The target was UPF0435 protein Bcell_2532 from Bacillaceae.

Target sequence: MNTKEHTRENLSAMIEEIKKKLQIVNAGAMKAEHYSLDRFSDVEELYEMVMKKSNFSVSEMDAIVTELGNLRDK

Starting nanobody, numbered sequentially along the chain: EVQLVESGGGLVQPGGSLRLSCAASGFNLQVYWMSWVRQAPGKGLEWIGRIWDDGETDYNPSLKSLVTISRDNSKNTLYLQMNSLRAEDTATYYCARVRRKTDEPVYWGQGTTVTVSS

Predicted structure:
């Protein structure tokens, strides 16, 4: 897999793919616009963790959702 | 903010044991790869080991029999258990959050000092 350019488009795509894989339907608090390019590498770490797994335990789901909150700008 | 705070260091006799703690805040340590490293006085950094996001561990072969890395996800805390300590284990011990592709430390703690007195 190629290293992603740190663009708004790629950041937004990663956030949307995380939400899709986790089946988050009420995602008002997880809008891509709330994530800063300054945090791109951190979002990428979460993205790669999420994308490599086929299933998530309740504990893993909670950790991922909590970390999405920690990564938001503000 | 991301913060790592090591604790549990101190003076220990040769042959003794010690458990170090690394309290994480500002991130969920279960999501990331974490490592322990140490620096003996006047020496460079020495990698001790790593815990992956799935809980599996990997160790420096020269230290593998002496150390165990674990975590408590409910406390967001990483641990390093050290046994059969020797004078050469005297060092400052750091936990780090590392980049999963390179194992390069991204965030460091302040370190906790272990002194093994002969």
């Amino acid at each position: 897999m190629n290293t992603k350019e740190h663009t708004r488009e790629n950041l937004s795509a990663m956030i949307e793919e995380i939400k899709k894989k986790l089946q988050i339907v009420n995602a008002g608090a997880m809008k891509a616009e709330h994530y800063s390019l300054d945090r791109f590498s951190d979002v990428e770490e979460l993205y790669e963790m999420v994308m490599k797994k086929s299933n998530f335990s309740v504990s893993e789901m909670d950790a991922i959702v909590t970390e999405l909150g920690n990564l938001r700008d503000k | 903010e991301v913060q790592l705070v090591e604790s549990g260091g101190g003076l220990v006799q040769p042959g003794g044991s010690l458990r170090l703690s690394c309290a994480a805040s500002g991130f969920n340590l279960q999501v990331y790869w974490m490592s322990w490293v140490r620096q003996a006085p006047g020496k460079g950094l020495e990698w001790i080991g790593r815990i992956w996001d799935d809980g599996e561990t990997d160790y420096n072969p020269s230290l593998k029999s002496l150390v165990t890395i674990s975590r408590d996800n409910s406390k967001n805390t990483l641990y390093l258990q050290m046994n059969s300590l020797r004078a050469e284990d005297t060092a400052t011990y750091y936990c780090a959050r590392v980049r999963r592709k390179t194992d390069e430390p991204v965030y460091w703690g302040q370190g906790t000092t272990v002194t093994v007195s002969s």

All structures were computer models, and all effects on binding were predicted from them rather than measured.

Step 1 gave the binder serine in place of Gln30, which rested on target Ala63, and arginine in place of Lys101, which formed a salt bridge with target Glu48. The variant was predicted to bind more weakly, and the starting design remained the incumbent. No reliable binding geometry emerged, so neither change could be singled out.

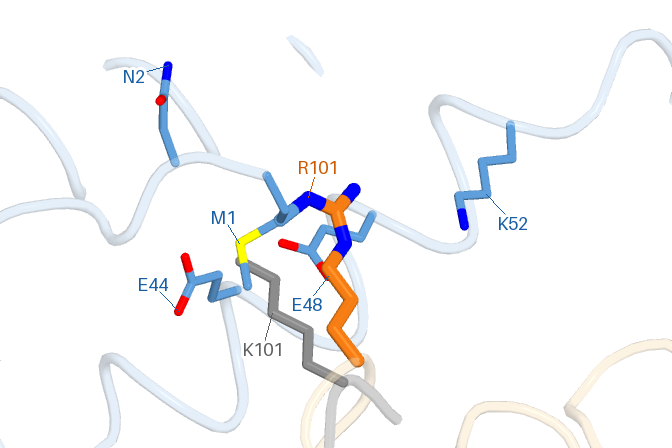
Arginine (orange) in place of binder Lys101 (gray), with target residues including Glu44, Glu48 and Lys52 in blue. Each close-up shows one of several predicted models, with close polar atoms joined by dashes; only those that persist from model to model count as bonds in the text.

Step 2 put phenylalanine in place of Val31, asparagine in place of Arg99 and tryptophan in place of Arg100. On the target, Val31 nestled against Leu46, Ala63 and Glu67, Arg99 grazed Ser41 and Glu45, and Arg100 paired with Glu45 and lay against Met49. The set was computed to be strongly unfavorable and was dropped. Its contacts were uncertain, but bulky rings may have crowded the interface while positive charge was withdrawn from an acidic surface.

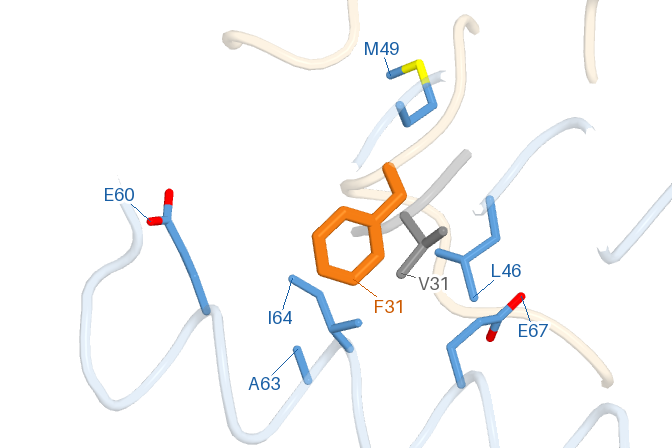
Phenylalanine in place of Val31, with target Leu46, Met49, Ala63 and Glu67.

Step 3 introduced arginine in place of Tyr32, which touched target Glu45 and hydrogen-bonded to Glu67, and histidine in place of Arg97, a salt-bridge partner of target Asp42. Predicted binding was essentially unchanged, and the incumbent stayed. Arg32 paired with Glu67 and hydrogen-bonded to the Asp42 backbone. His97 scarcely reached Asp42, but binder Arg99 took over that salt bridge, while Arg100 lost its bridge to Glu45. Gains and losses apparently canceled.

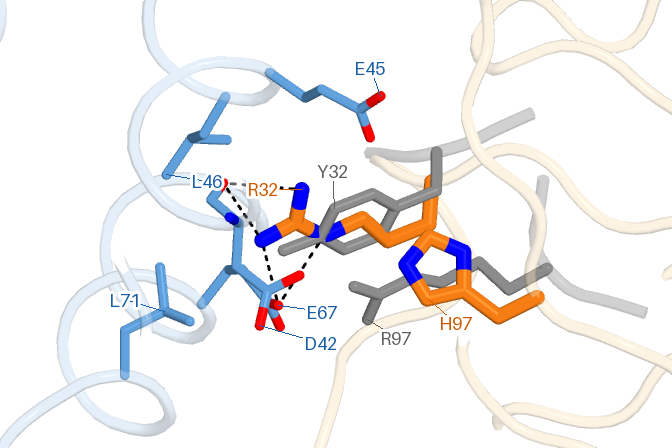
Arginine in place of Tyr32 and histidine in place of Arg97, with target Asp42, Glu45 and Glu67.

Step 4 tested proline in place of Arg97, which paired with target Asp42, and arginine in place of Tyr107, which brushed the same residue. Predicted to bind far more weakly, the variant was discarded. It could not be placed reliably; proline may have distorted the base of CDR3 besides removing a salt bridge.

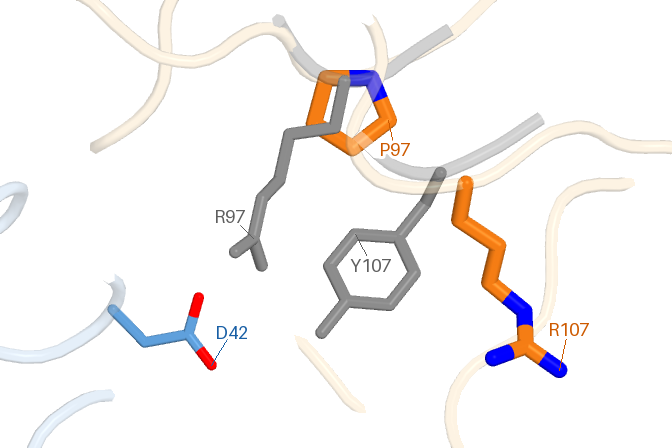
Proline in place of Arg97 and arginine in place of Tyr107, with target Asp42.

Step 5 combined glutamate in place of binder Trp52, which had no persistent target contact, with arginine in place of Lys101, the partner of target Glu48. This design was predicted to bind more tightly and became the incumbent. Arg101 preserved the salt bridge and Glu52 found no steady partner, so the contacts did not explain the gain.

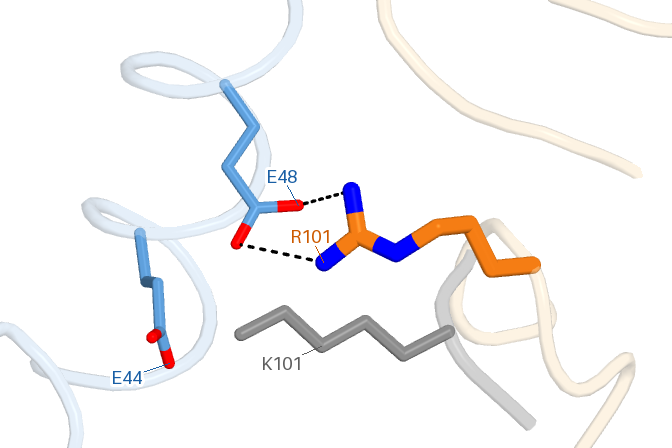
Arginine in place of Lys101, with target Glu44 and Glu48.

Step 6 brought asparagine in place of both Phe27 and Arg99, and glutamine in place of Tyr107. Arg99 now formed a salt bridge with target Glu45, whereas Phe27 only skimmed target Glu67 and Asn70, and Tyr107 target Asp42. The changes were computed to be unfavorable and were not kept. No dependable model resulted, although losing the charge opposite Glu45 plausibly contributed.

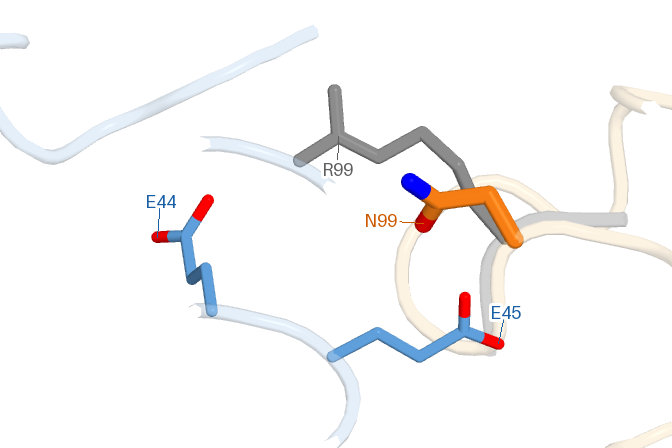
Asparagine in place of Arg99, with target Glu44 and Glu45.

Step 7 put isoleucine in place of Val31, arginine in place of Tyr32 and tyrosine in place of Arg97. On the target, Val31 touched Leu46, Ala63 and Glu67, Tyr32 touched Glu45 and Glu67, and Arg97 paired with Asp42. The variant was predicted to bind more weakly and was set aside. Its placement was uncertain. Since Arg32 had been tolerated in step 3, suspicion fell on the other changes or on the combination.

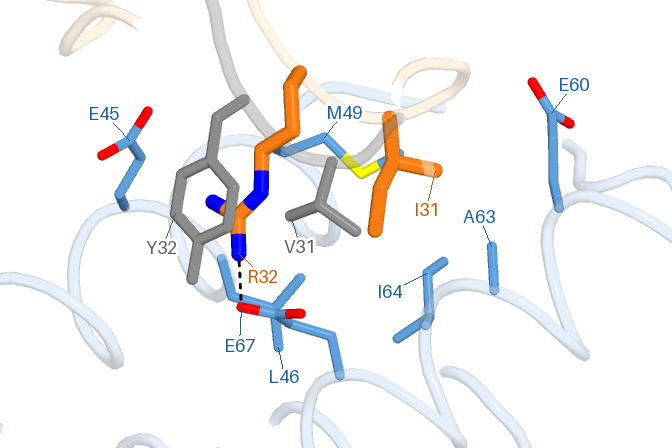
Isoleucine in place of Val31 and arginine in place of Tyr32, with target Glu45, Leu46, Ala63 and Glu67.

Step 8 used alanine in place of Gln30, which hydrogen-bonded to target Ser59 and touched Ala63, and methionine in place of Pro105, which lacked a steady contact. The pair was computed to be unfavorable, leaving the incumbent in place. The pose was unresolved; removing proline may have loosened CDR3.

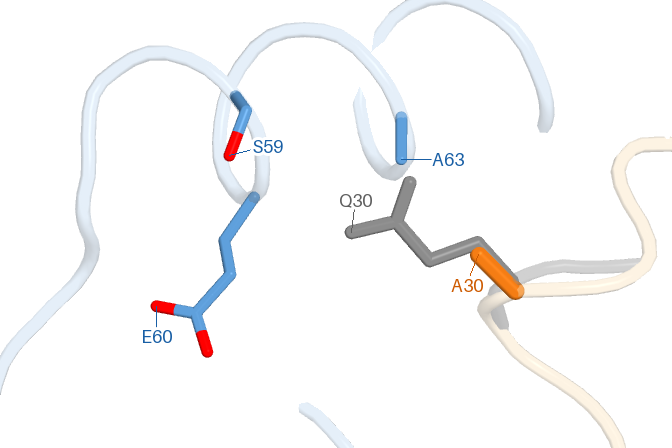
Alanine in place of Gln30, with target Ser59, Glu60 and Ala63.

Step 9 paired valine in place of Asn28, which lay against target Ala63 and Glu67, with alanine in place of Gln30, the neighbor of target Ser59 and Ala63. The design was predicted to bind far more tightly and became the incumbent. Val28 retained the old packing and a backbone hydrogen bond to Glu67, and also reached target Thr66. Ala30 only grazed target Met49, and binder Val31 lost contact with Ala63. A compact nonpolar side chain at position 28 probably suited the methyl groups of Ala63 and Thr66, although valine was not tested alone.

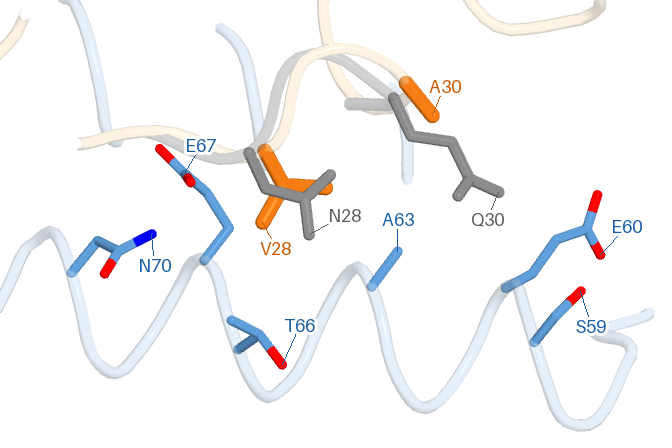
Valine in place of Asn28 and alanine in place of Gln30, with target Ser59, Ala63, Thr66 and Glu67.

Step 10 introduced threonine in place of Val98, lysine in place of Arg101 and glycine in place of Asp103. Only Arg101 had a steady target partner, Glu48. The set was computed to be about neutral and was not adopted. Lys101 lost the salt bridge, Thr98 brushed target Glu45, and binder Val31 regained target Ala63, perhaps compensating.

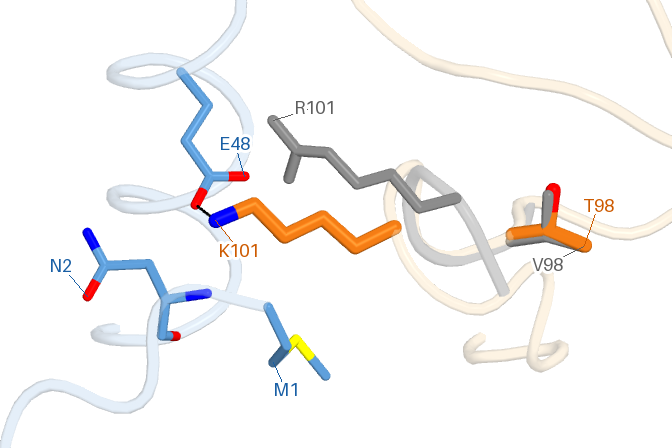
Lysine in place of Arg101 and threonine in place of Val98, with target Met1, Asn2 and Glu48.

Step 11 put alanine in place of Trp33, serine in place of Val98 and glycine in place of Asp103. None of the old residues consistently touched the target. The combination was computed to be favorable and was carried forward. Ser98 merely skimmed target Glu45, but binder Val31, Arg100 and Arg101 gained packing against target Ala63, Lys52 and Glu48, respectively. Smaller side chains may have let the loops settle more closely.

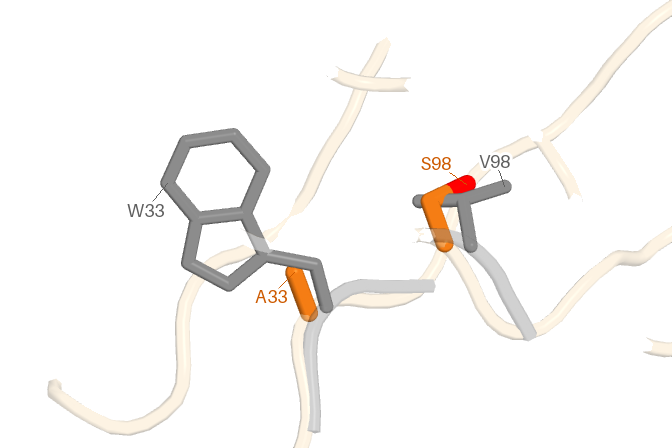
Serine in place of Val98 and alanine in place of Trp33, with no target residue near enough to draw.

Step 12 tested tyrosine in place of Val28, histidine in place of Arg99 and serine in place of Arg101. Val28 sat on target Ala63, Thr66 and Glu67, and the arginines paired with target Glu45 and Glu48. The variant was predicted to bind much more weakly and was rejected. It yielded no trustworthy pose; crowding at position 28 and loss of positive charge were both plausible causes.

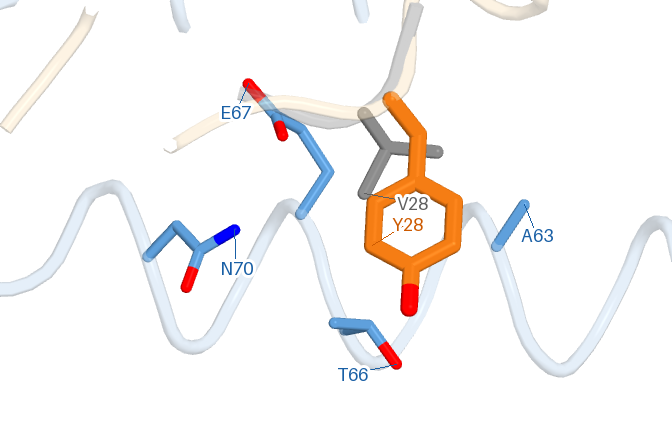
Tyrosine in place of Val28, with target Ala63, Thr66, Glu67 and Asn70.

Step 13 combined glutamate in place of Phe27, which grazed target Glu67 and Asn70, with glycine in place of binder Asp53, which touched target Met49 and bridged to target Lys52 and Lys53. These changes were computed to be highly unfavorable and were dropped. The new contacts could not be established, but glycine could not pair with the lysines, and glutamate may have repelled Glu67.

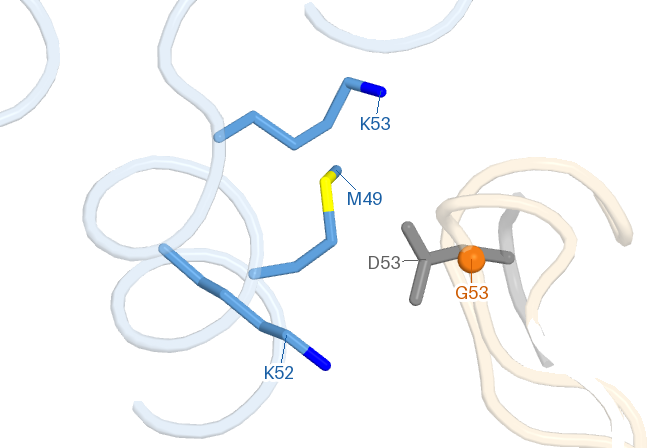
Glycine in place of binder Asp53, with target Met49, Lys52 and Lys53.

Step 14 brought histidine in place of Gly26, which brushed target Asn70, and lysine in place of Tyr32, which lay against target Glu45 and Glu67. The result was predicted to bind far more weakly than the incumbent, which stayed. His26 remained peripheral. Lys32 formed a salt bridge with Glu67 but no longer touched Glu45, and binder Asp53 lost target Lys53. The added charge apparently did not make up for the lost ring packing and neighboring contacts.

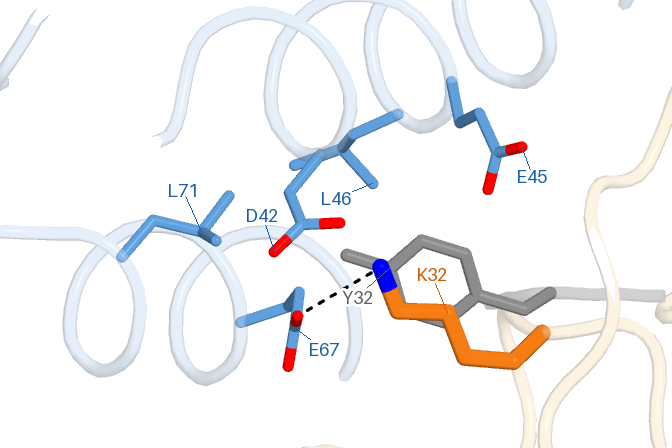
Lysine in place of Tyr32, with target Asp42, Glu45, Leu46 and Glu67.

Step 15 used lysine in place of Tyr32, the neighbor of target Glu45 and Glu67, and phenylalanine in place of binder Asp53, the partner of target Met49, Lys52 and Lys53. Computed to be strongly unfavorable, the pair was discarded. Lys32 again paired with Glu67, while Phe53 kept the Met49 contact without either salt bridge. Nonpolar contact seemed a poor substitute for charge pairing, though Lys32 may have shared the cost.

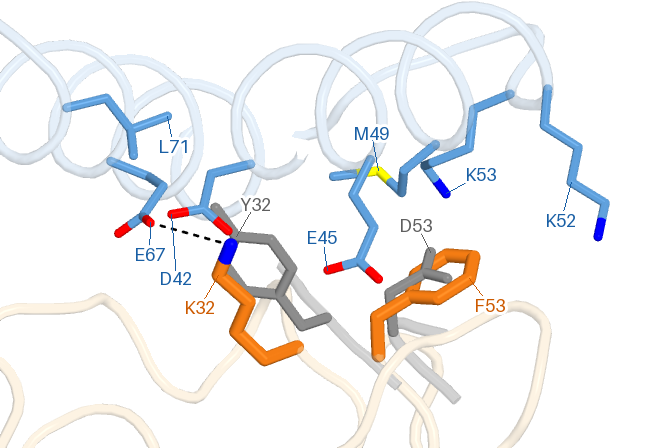
Lysine in place of Tyr32 and phenylalanine in place of Asp53, with target Met49, Lys52, Lys53 and Glu67.

Step 16 put phenylalanine in place of Gly26 and proline in place of Phe27. Both old residues skimmed target Asn70, and Phe27 also Glu67. The variant was predicted to bind much more weakly and was not retained. Phe26 made only glancing contacts, and Pro27 settled on target Ala63. Binder Val28 lost its packing on target Ala63 and Thr66 and its backbone hydrogen bond to Glu67, suggesting that CDR1 had shifted out of position.

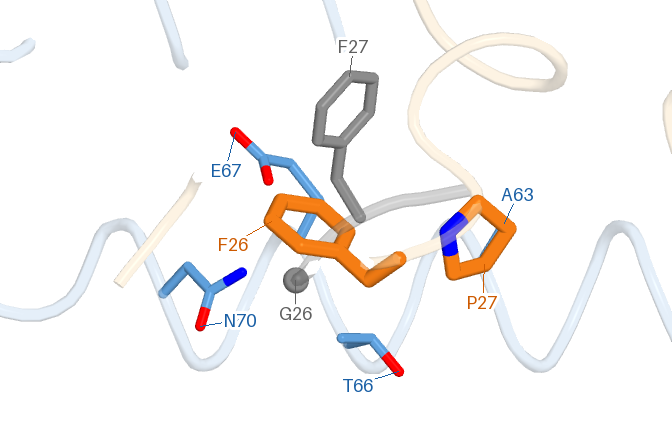
Phenylalanine in place of Gly26 and proline in place of Phe27, with the old binder overlaid on the new pose beside target Ala63, Thr66, Glu67 and Asn70.

Step 17 tested lysine in place of Tyr32, which contacted target Glu45 and Glu67, and serine in place of Arg99, which paired with Glu45. The changes were computed to be very unfavorable, and the incumbent stood. Lys32 bridged to Glu67 without packing against it, Ser99 offered Glu45 only a hydrogen bond, and binder Asp53 lost both target lysines. The disturbance thus appeared to spread across the interface.

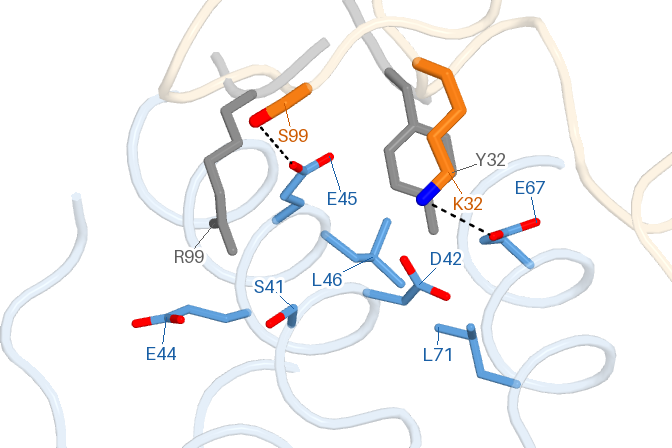
Lysine in place of Tyr32 and serine in place of Arg99, with target Asp42, Glu45 and Glu67.

Step 18 introduced threonine in place of Ser98, which grazed target Glu45, and phenylalanine in place of Arg100, which bonded to Glu45 and lay against target Met49 and Lys52. The variant was predicted to bind more weakly and was dropped. Thr98 stayed marginal. Phe100 kept the backbone hydrogen bond to Glu45 and the Met49 contact, but lost the salt bridge and the Lys52 packing. Arginine's interactions probably outweighed any repulsion from that lysine.

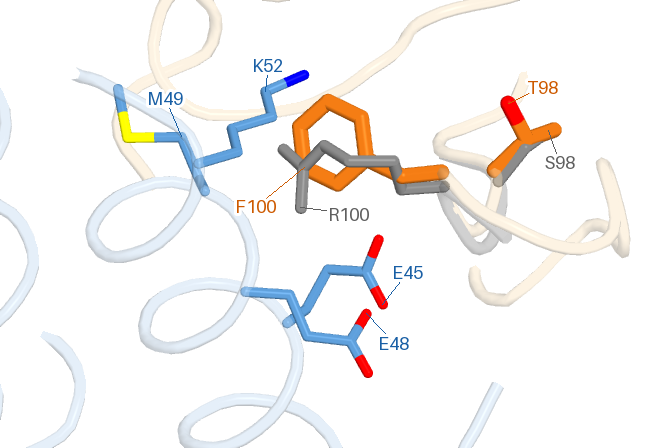
Phenylalanine in place of Arg100 and threonine in place of Ser98, with target Glu45, Met49 and Lys52.

The best design was that of step 11, predicted to bind far more tightly than the start, with a confidently modelled interface. It carried Val28, Ala30, Ala33, Glu52, Ser98, Arg101 and Gly103.

Final sequence: EVQLVESGGGLVQPGGSLRLSCAASGFVLAVYAMSWVRQAPGKGLEWIGRIEDDGETDYNPSLKSLVTISRDNSKNTLYLQMNSLRAEDTATYYCARSRRRTGEPVYWGQGTTVTVSS

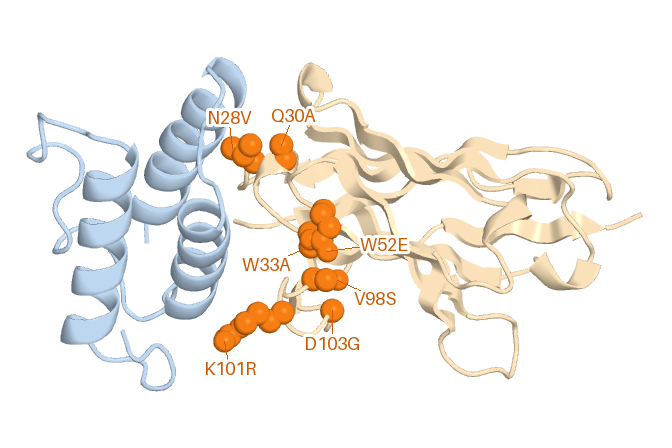
The whole final complex, with the target pale blue, the binder pale orange and side chains differing from the start as orange spheres.

Overall, the predictions favored compact nonpolar side chains at binder positions 28 and 31, against target Leu46, Ala63 and Thr66, and tyrosine at 32, spanning target Glu45 and Glu67. They also favored complementary charges: binder Asp53 opposite target Lys52 and Lys53, and CDR3 arginines facing the target's acids, with Arg97 at Asp42, Arg99 and Arg100 at Glu45, and Arg101 at Glu48. Binder Tyr107 added a hydrogen bond to Asp42, and small residues at 30, 33, 98 and 103 accompanied gains. Because changes always came in groups, these individual preferences remained inferences. The predictions disfavored combinations with aromatic rings at binder positions 26, 28, 31, 53 or 100, lysine at 32, proline at 27 or 97, or loss of the charge at 53 or 99.